# Designing a minibinder against a DUF2442 domain-containing protein

The target is a bacterial DUF2442 domain-containing protein.

Target sequence: MSSLLRGSEAVDVAVTEDALTVTLSDGRCISAPLVWFPRLKSATASERADWELIGPGDGIHWPQVDEDVSVRWLLSGRC

Starting binder: SYYYYVIDEDGYRAYLIRISDGVYDYYIYAVENGEESEPLLEGTIRFKKEYHIRSFVRLNIRLARAQQ

Predicted structure:
Amino acid sequence: MSSLLRGSEAVDVAVTEDALTVTLSDGRCISAPLVWFPRLKSATASERADWELIGPGDGIHWPQVDEDVSVRWLLSGRC
Amino acid sequence: SYYYYVIDEDGYRAYLIRISDGVYDYYIYAVENGEESEPLLEGTIRFKKEYHIRSFVRLNIRLARAQQ
């Protein structure tokens, strides 16, 4: 488990009607149901597209809706 | 001179101490009845934007709570 968390940093983000999908630096993609993130669920396409990486990609911030997502939480939340 | 943040949220306290441009040492504690736990999380991070500090702290508090 610890090796799966090491070096895994967000490099890209996509928000659809149903899911948040995060692409990691090692090539993996993580998807989570968008309903887990109500502020993103209720956001416009422009607001959803306006994201920023926190640090080297430990997390993702959406300034217009003040939402934050942790890569570590996404990786561990599935267990 | 030192530049730092102390952020209290949801029964946790985070300290962030600036060690160079955009780079912080951080320490996160649980706080109960005014008493700090042993450090729950610590490390060093570079922020691209100063306002990401609050988001970073929020993320780590959420992670710590989910693990309880």

All structures and binding outcomes here are computed rather than measured.

## Trial 1: arginine 46 to methionine, lysine 48 to histidine, leucine 59 to tyrosine

Together, these binder mutations rank worse than the starting design, which remains the current lead. Helical Leu59 rests against target Asp68, Val69 and Ser70, while strand residue Arg46 and loop residue Lys48 only graze the target around Gly55. The variant cannot be placed reliably. Tyrosine may be too bulky, but its effect is not isolated.

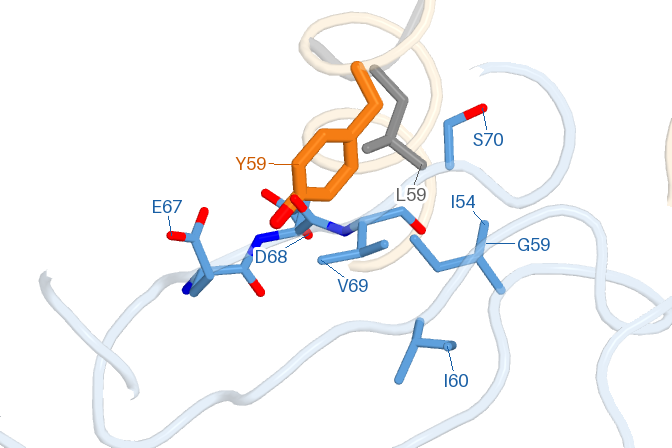
Leucine 59 to tyrosine, overlaid on the earlier pose near target Asp68, Val69 and Ser70, with the old side chain gray, the new orange and target residues blue. These views use one predicted model apiece and draw its polar contacts as dashes; the text follows the consensus of the predictions, so the two can differ.

## Trial 2: arginine 62 to lysine

Computed binding is essentially unchanged by this helix mutation, and the current lead stays. Binder Arg62 hydrogen-bonds to the backbone of target Asp68. Lysine preserves the positive charge, which may suffice, though its contacts are uncertain.

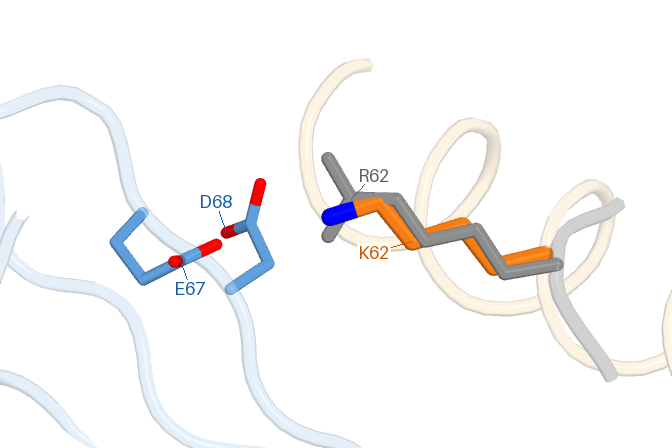
Arginine 62 to lysine, beside target Glu67 and Asp68.

## Trial 3: isoleucine 45 to tyrosine, lysine 49 to tyrosine, phenylalanine 56 to leucine

This combination is predicted to impair binding and is dropped. In the current lead, Ile45 lies against target Gly55 and Pro56, Lys49 forms a salt bridge with target Glu52, and Phe56 covers target Ile54. No dependable pose emerges for the variant. Losing the charge pair or altering either nonpolar fit could be responsible.

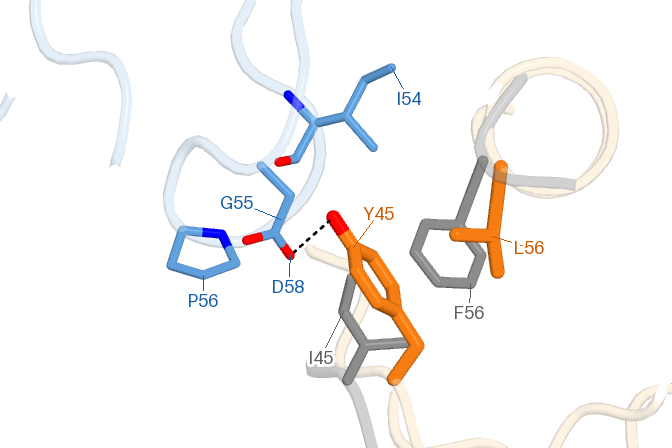
Isoleucine 45 to tyrosine and phenylalanine 56 to leucine, near target Ile54, Gly55 and Pro56.

## Trial 4: leucine 59 to isoleucine

Computed binding goes up sharply, and this variant becomes the current lead. Like leucine, Ile59 touches target Asp68, Val69 and Ser70. Along the binder helix, Arg54 gains a salt bridge to target Asp66, Ser55 now meets target Ile54, and Arg58 settles against target Asp68, while Asn60 loses its hydrogen bond to target Arg72. Isoleucine branches closer to the backbone, a shape that may seat the helix better on the target's strands.

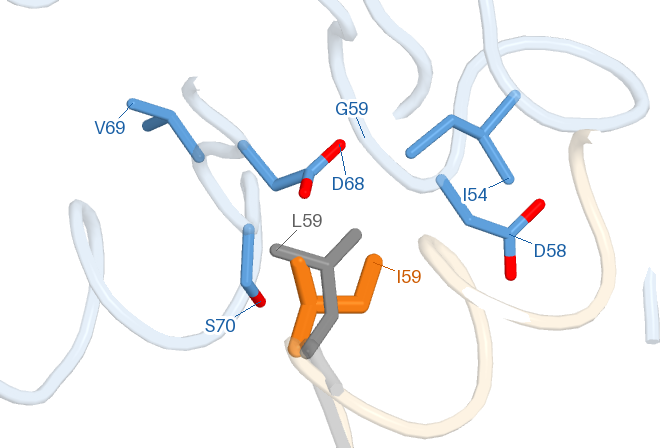
Leucine 59 to isoleucine, with target Ile54, Asp68, Val69 and Ser70.

## Trial 5: lysine 49 to tyrosine, arginine 58 to tyrosine, leucine 63 to tryptophan

The variant ranks far worse and is set aside. Binder Lys49 and Arg58 form salt bridges, the first with target Glu52 and the second with Asp66 and Asp68; neither tyrosine holds a lasting contact. Trp63 keeps leucine's contact with target Arg72 and adds Met1 and Trp73, but the binder shifts. The added aromatic surface apparently cannot replace the charge pairs.

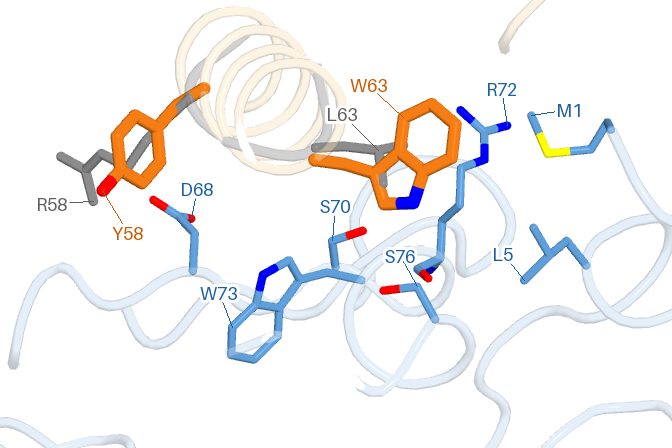
Leucine 63 to tryptophan and arginine 58 to tyrosine, with target Met1, Asp68, Arg72 and Trp73.

## Trial 6: serine 55 to phenylalanine

This helix mutation is predicted to diminish binding greatly, so serine stays. Binder Ser55 nestles against target Ile54 and His61 and hydrogen-bonds to His61 and Asp68. Phenylalanine lacks the hydroxyl and probably overfills the space, although the variant has no trustworthy pose to confirm this.

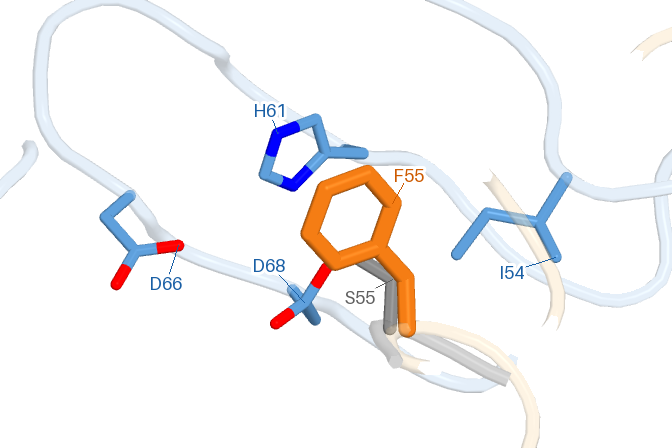
Serine 55 to phenylalanine, among target Ile54, His61, Asp66 and Asp68.

## Trial 7: leucine 41 to phenylalanine

This strand mutation is predicted to improve binding and joins the current lead. Binder Leu41 hardly reaches target Arg72, whereas Phe41 lies against it. An aromatic face suits arginine's flat, positively charged end, which plausibly explains the gain.

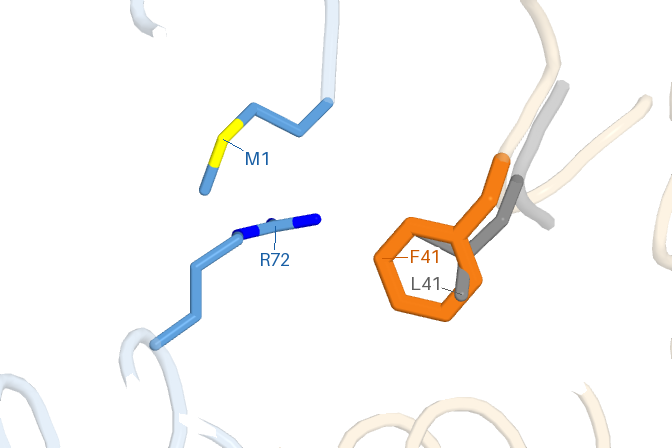
Leucine 41 to phenylalanine, near target Met1 and Arg72.

## Trial 8: leucine 63 to glutamate

Computed binding goes down, and leucine is retained. From the binder helix, Leu63 contacts target Arg72 and Trp73. Glu63 keeps only Arg72, without forming a salt bridge, and binder Ile59 loses target Val69. This patch seems to favor nonpolar packing over an opposite charge.

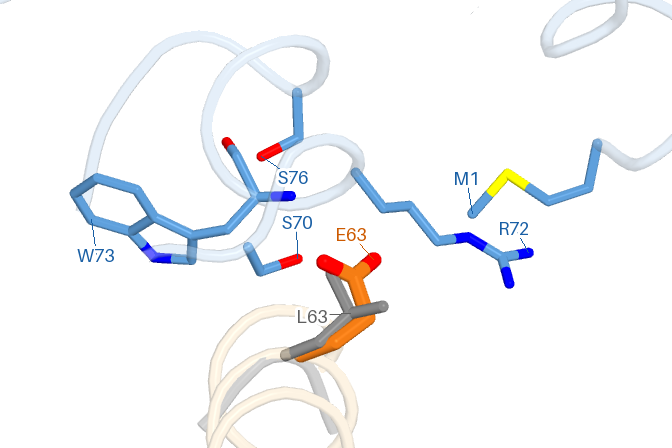
Leucine 63 to glutamate, beside target Arg72 and Trp73.

## Trial 9: glutamine 67 to asparagine

The variant ranks about the same, leaving the current lead in place. Near the end of the binder helix, Gln67 only brushes target Arg72, and the shorter asparagine makes no persistent contact. That touch appears dispensable.

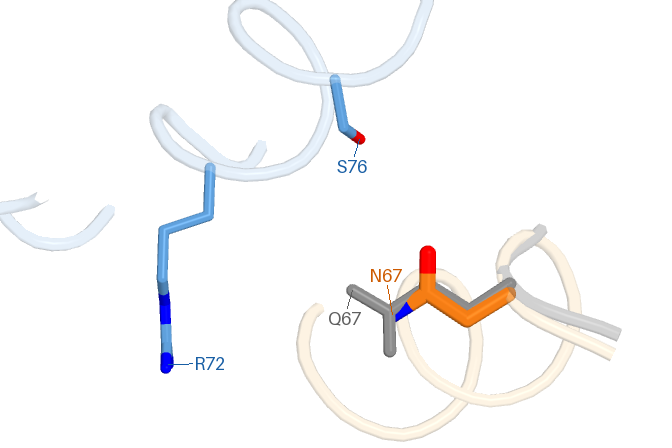
Glutamine 67 to asparagine, near target Arg72 and Ser76.

## Trial 10: tyrosine 26 to serine

With this strand mutation the binder ranks worse, so Tyr26 stays. Neither residue steadily touches the target. Elsewhere, binder Ile45 loses target Gly55 while other contacts appear, so the interface offers no clear explanation. Tyrosine may support the binder's own fold.

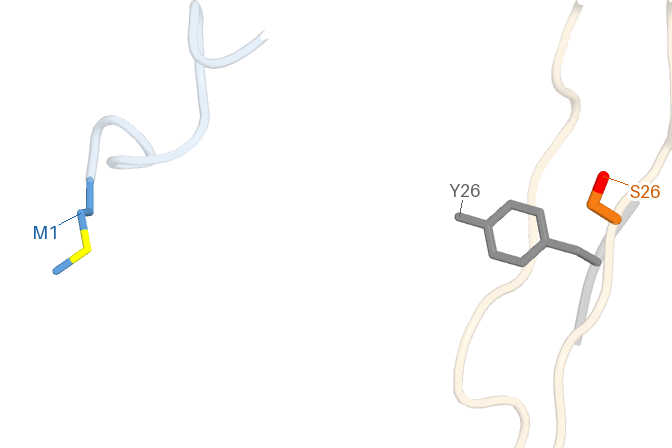
Tyrosine 26 to serine, with target Met1.

## Trial 11: tyrosine 26 to alanine, lysine 48 to glutamine, isoleucine 59 to leucine

Computed binding goes down steeply, and none of the mutations is kept. Binder position 26 still holds no contact, Gln48 turns a glancing touch into a hydrogen bond to the backbone of target Gly55, and Leu59 adds target Ile54 to isoleucine's partners. These extra contacts do not explain the decline. Trials 4 and 10 suggest that losing Ile59 and Tyr26 outweighs them.

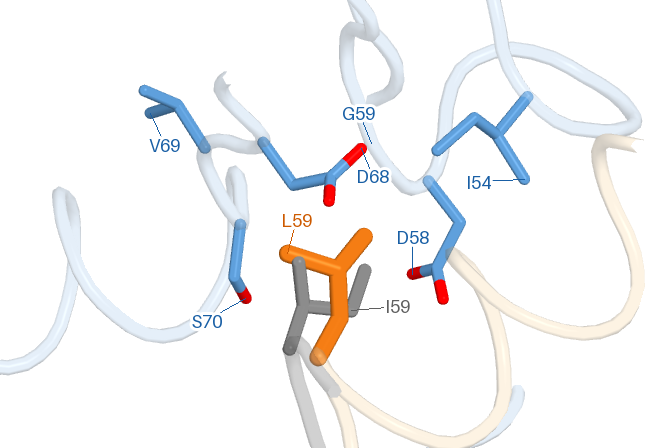
Isoleucine 59 to leucine, with target Ile54, Asp68, Val69 and Ser70.

## Trial 12: asparagine 60 to tyrosine

Predicted binding holds roughly level, and the current lead is unchanged. On the binder helix, Asn60 has no stable target partner, while Tyr60 hydrogen-bonds to target Asp58. The new bond may merely repay the cost of displacing water.

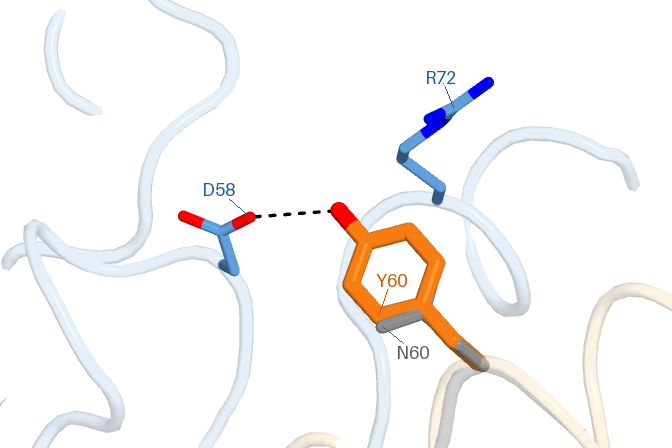
Asparagine 60 to tyrosine, near target Asp58 and Arg72.

## Trial 13: phenylalanine 41 to aspartate, arginine 54 to glycine, arginine 58 to tyrosine

These mutations are predicted to impair binding severely and are discarded. Binder Phe41 leans on target Arg72, both arginines pair with target Asp66, and Arg58 also pairs with target Asp68. None of the replacements sustains a contact, and the binder adopts a different pose. Lost anchors are a likely cause, and glycine may also loosen the helix.

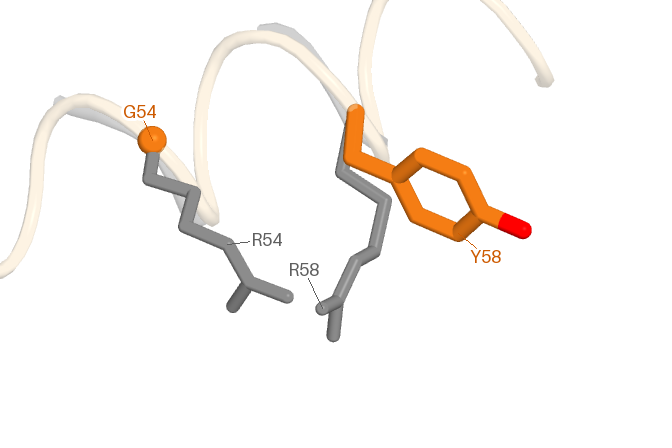
Arginine 58 to tyrosine and arginine 54 to glycine, with the old binder overlaid on the new pose and no target residue close enough to draw.

## Trial 14: tyrosine 2 to aspartate, tyrosine 4 to aspartate, glutamine 67 to asparagine

This set is predicted to boost binding, and all three mutations enter the current lead. Binder positions 2 and 4, in a loop and the first strand, make no regular target contact before or after, and Asn67 gives up a faint touch on target Arg72. Contacts do not account for the gain. Since Asn67 alone is neutral in trial 9, one or both aspartates probably contribute, perhaps through overall charge or the fold.

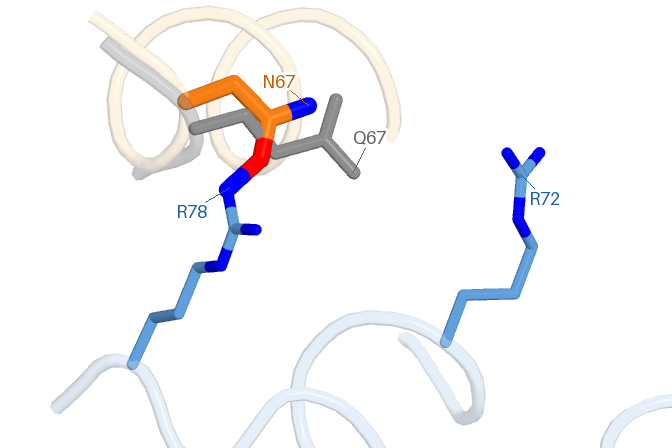
Glutamine 67 to asparagine, near target Arg72 and Arg78.

## Trial 15: arginine 46 to valine

The design ranks far worse, so arginine remains. Binder Arg46 only skims target Gly55 and Pro56, too little to explain such a loss, and the valine variant's placement is unresolved. Arginine might matter through longer-range attraction to the acidic site.

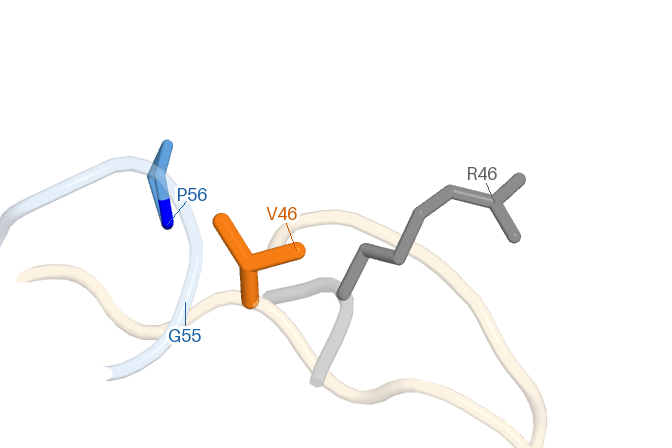
Arginine 46 to valine, overlaid on the earlier pose beside target Gly55 and Pro56.

## Trial 16: phenylalanine 41 to aspartate

Computed binding goes down by a wide margin, and the current lead keeps Phe41. Binder Asp41 forms a salt bridge with target Arg72 in place of the ring's packing. An exposed charge pair competes with water and may be worth less than broad contact, consistent with phenylalanine also outranking leucine here.

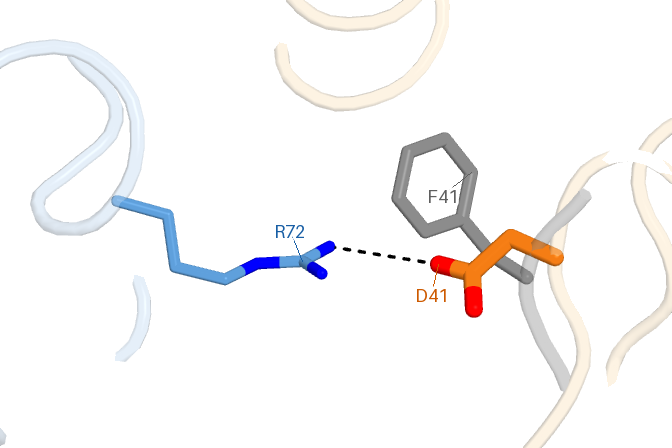
Phenylalanine 41 to aspartate, beside target Arg72.

## The final design and what this target wants

The best design overall comes from trial 14 and ranks far better than the start, with a confidently predicted interface. It carries tyrosines 2 and 4 to aspartate, leucine 41 to phenylalanine, leucine 59 to isoleucine and glutamine 67 to asparagine.

Final binder: SDYDYVIDEDGYRAYLIRISDGVYDYYIYAVENGEESEPLFEGTIRFKKEYHIRSFVRINIRLARANQ

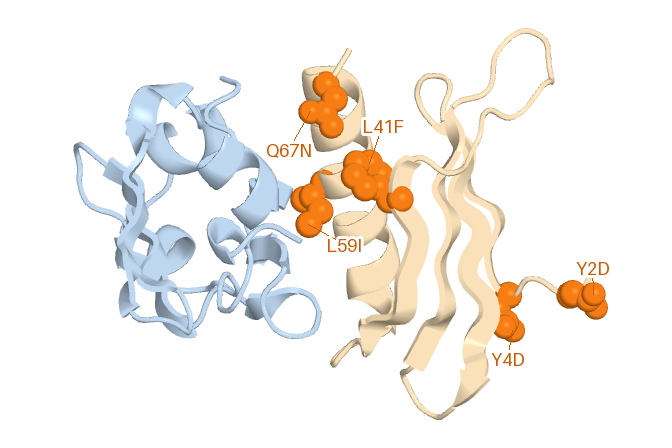
The final complex, with the target pale blue, the binder pale orange and side chains that differ from the start as orange spheres.

The predictions favor a binder helix fitted closely to the target's strands, with Ile59 against target Ile54, Asp68, Val69 and Ser70, and a small, polar Ser55 bonding to target His61 and Asp68. Nonpolar Ile45 and Phe56 cover the target from Ile54 to Pro56.

Around this center, the modelled interface pairs positive binder residues with target acids: Lys49 with Glu52, Arg54 with Asp66, Arg58 with Asp66 and Asp68, and Arg62 with Glu67. Binder Tyr51 and His52 add hydrogen bonds to target Glu52. At target Arg72, packing is favored, from an aromatic Phe41 and a nonpolar Leu63 that also meets target Trp73.

The predictions argue against acids at binder positions 41 and 63, a bulky ring at 55, and giving up Tyr26 or Arg46, despite their scant target contact. Replacing Lys49, Arg54 or Arg58 also looks unfavorable, though that evidence comes only from combined mutations.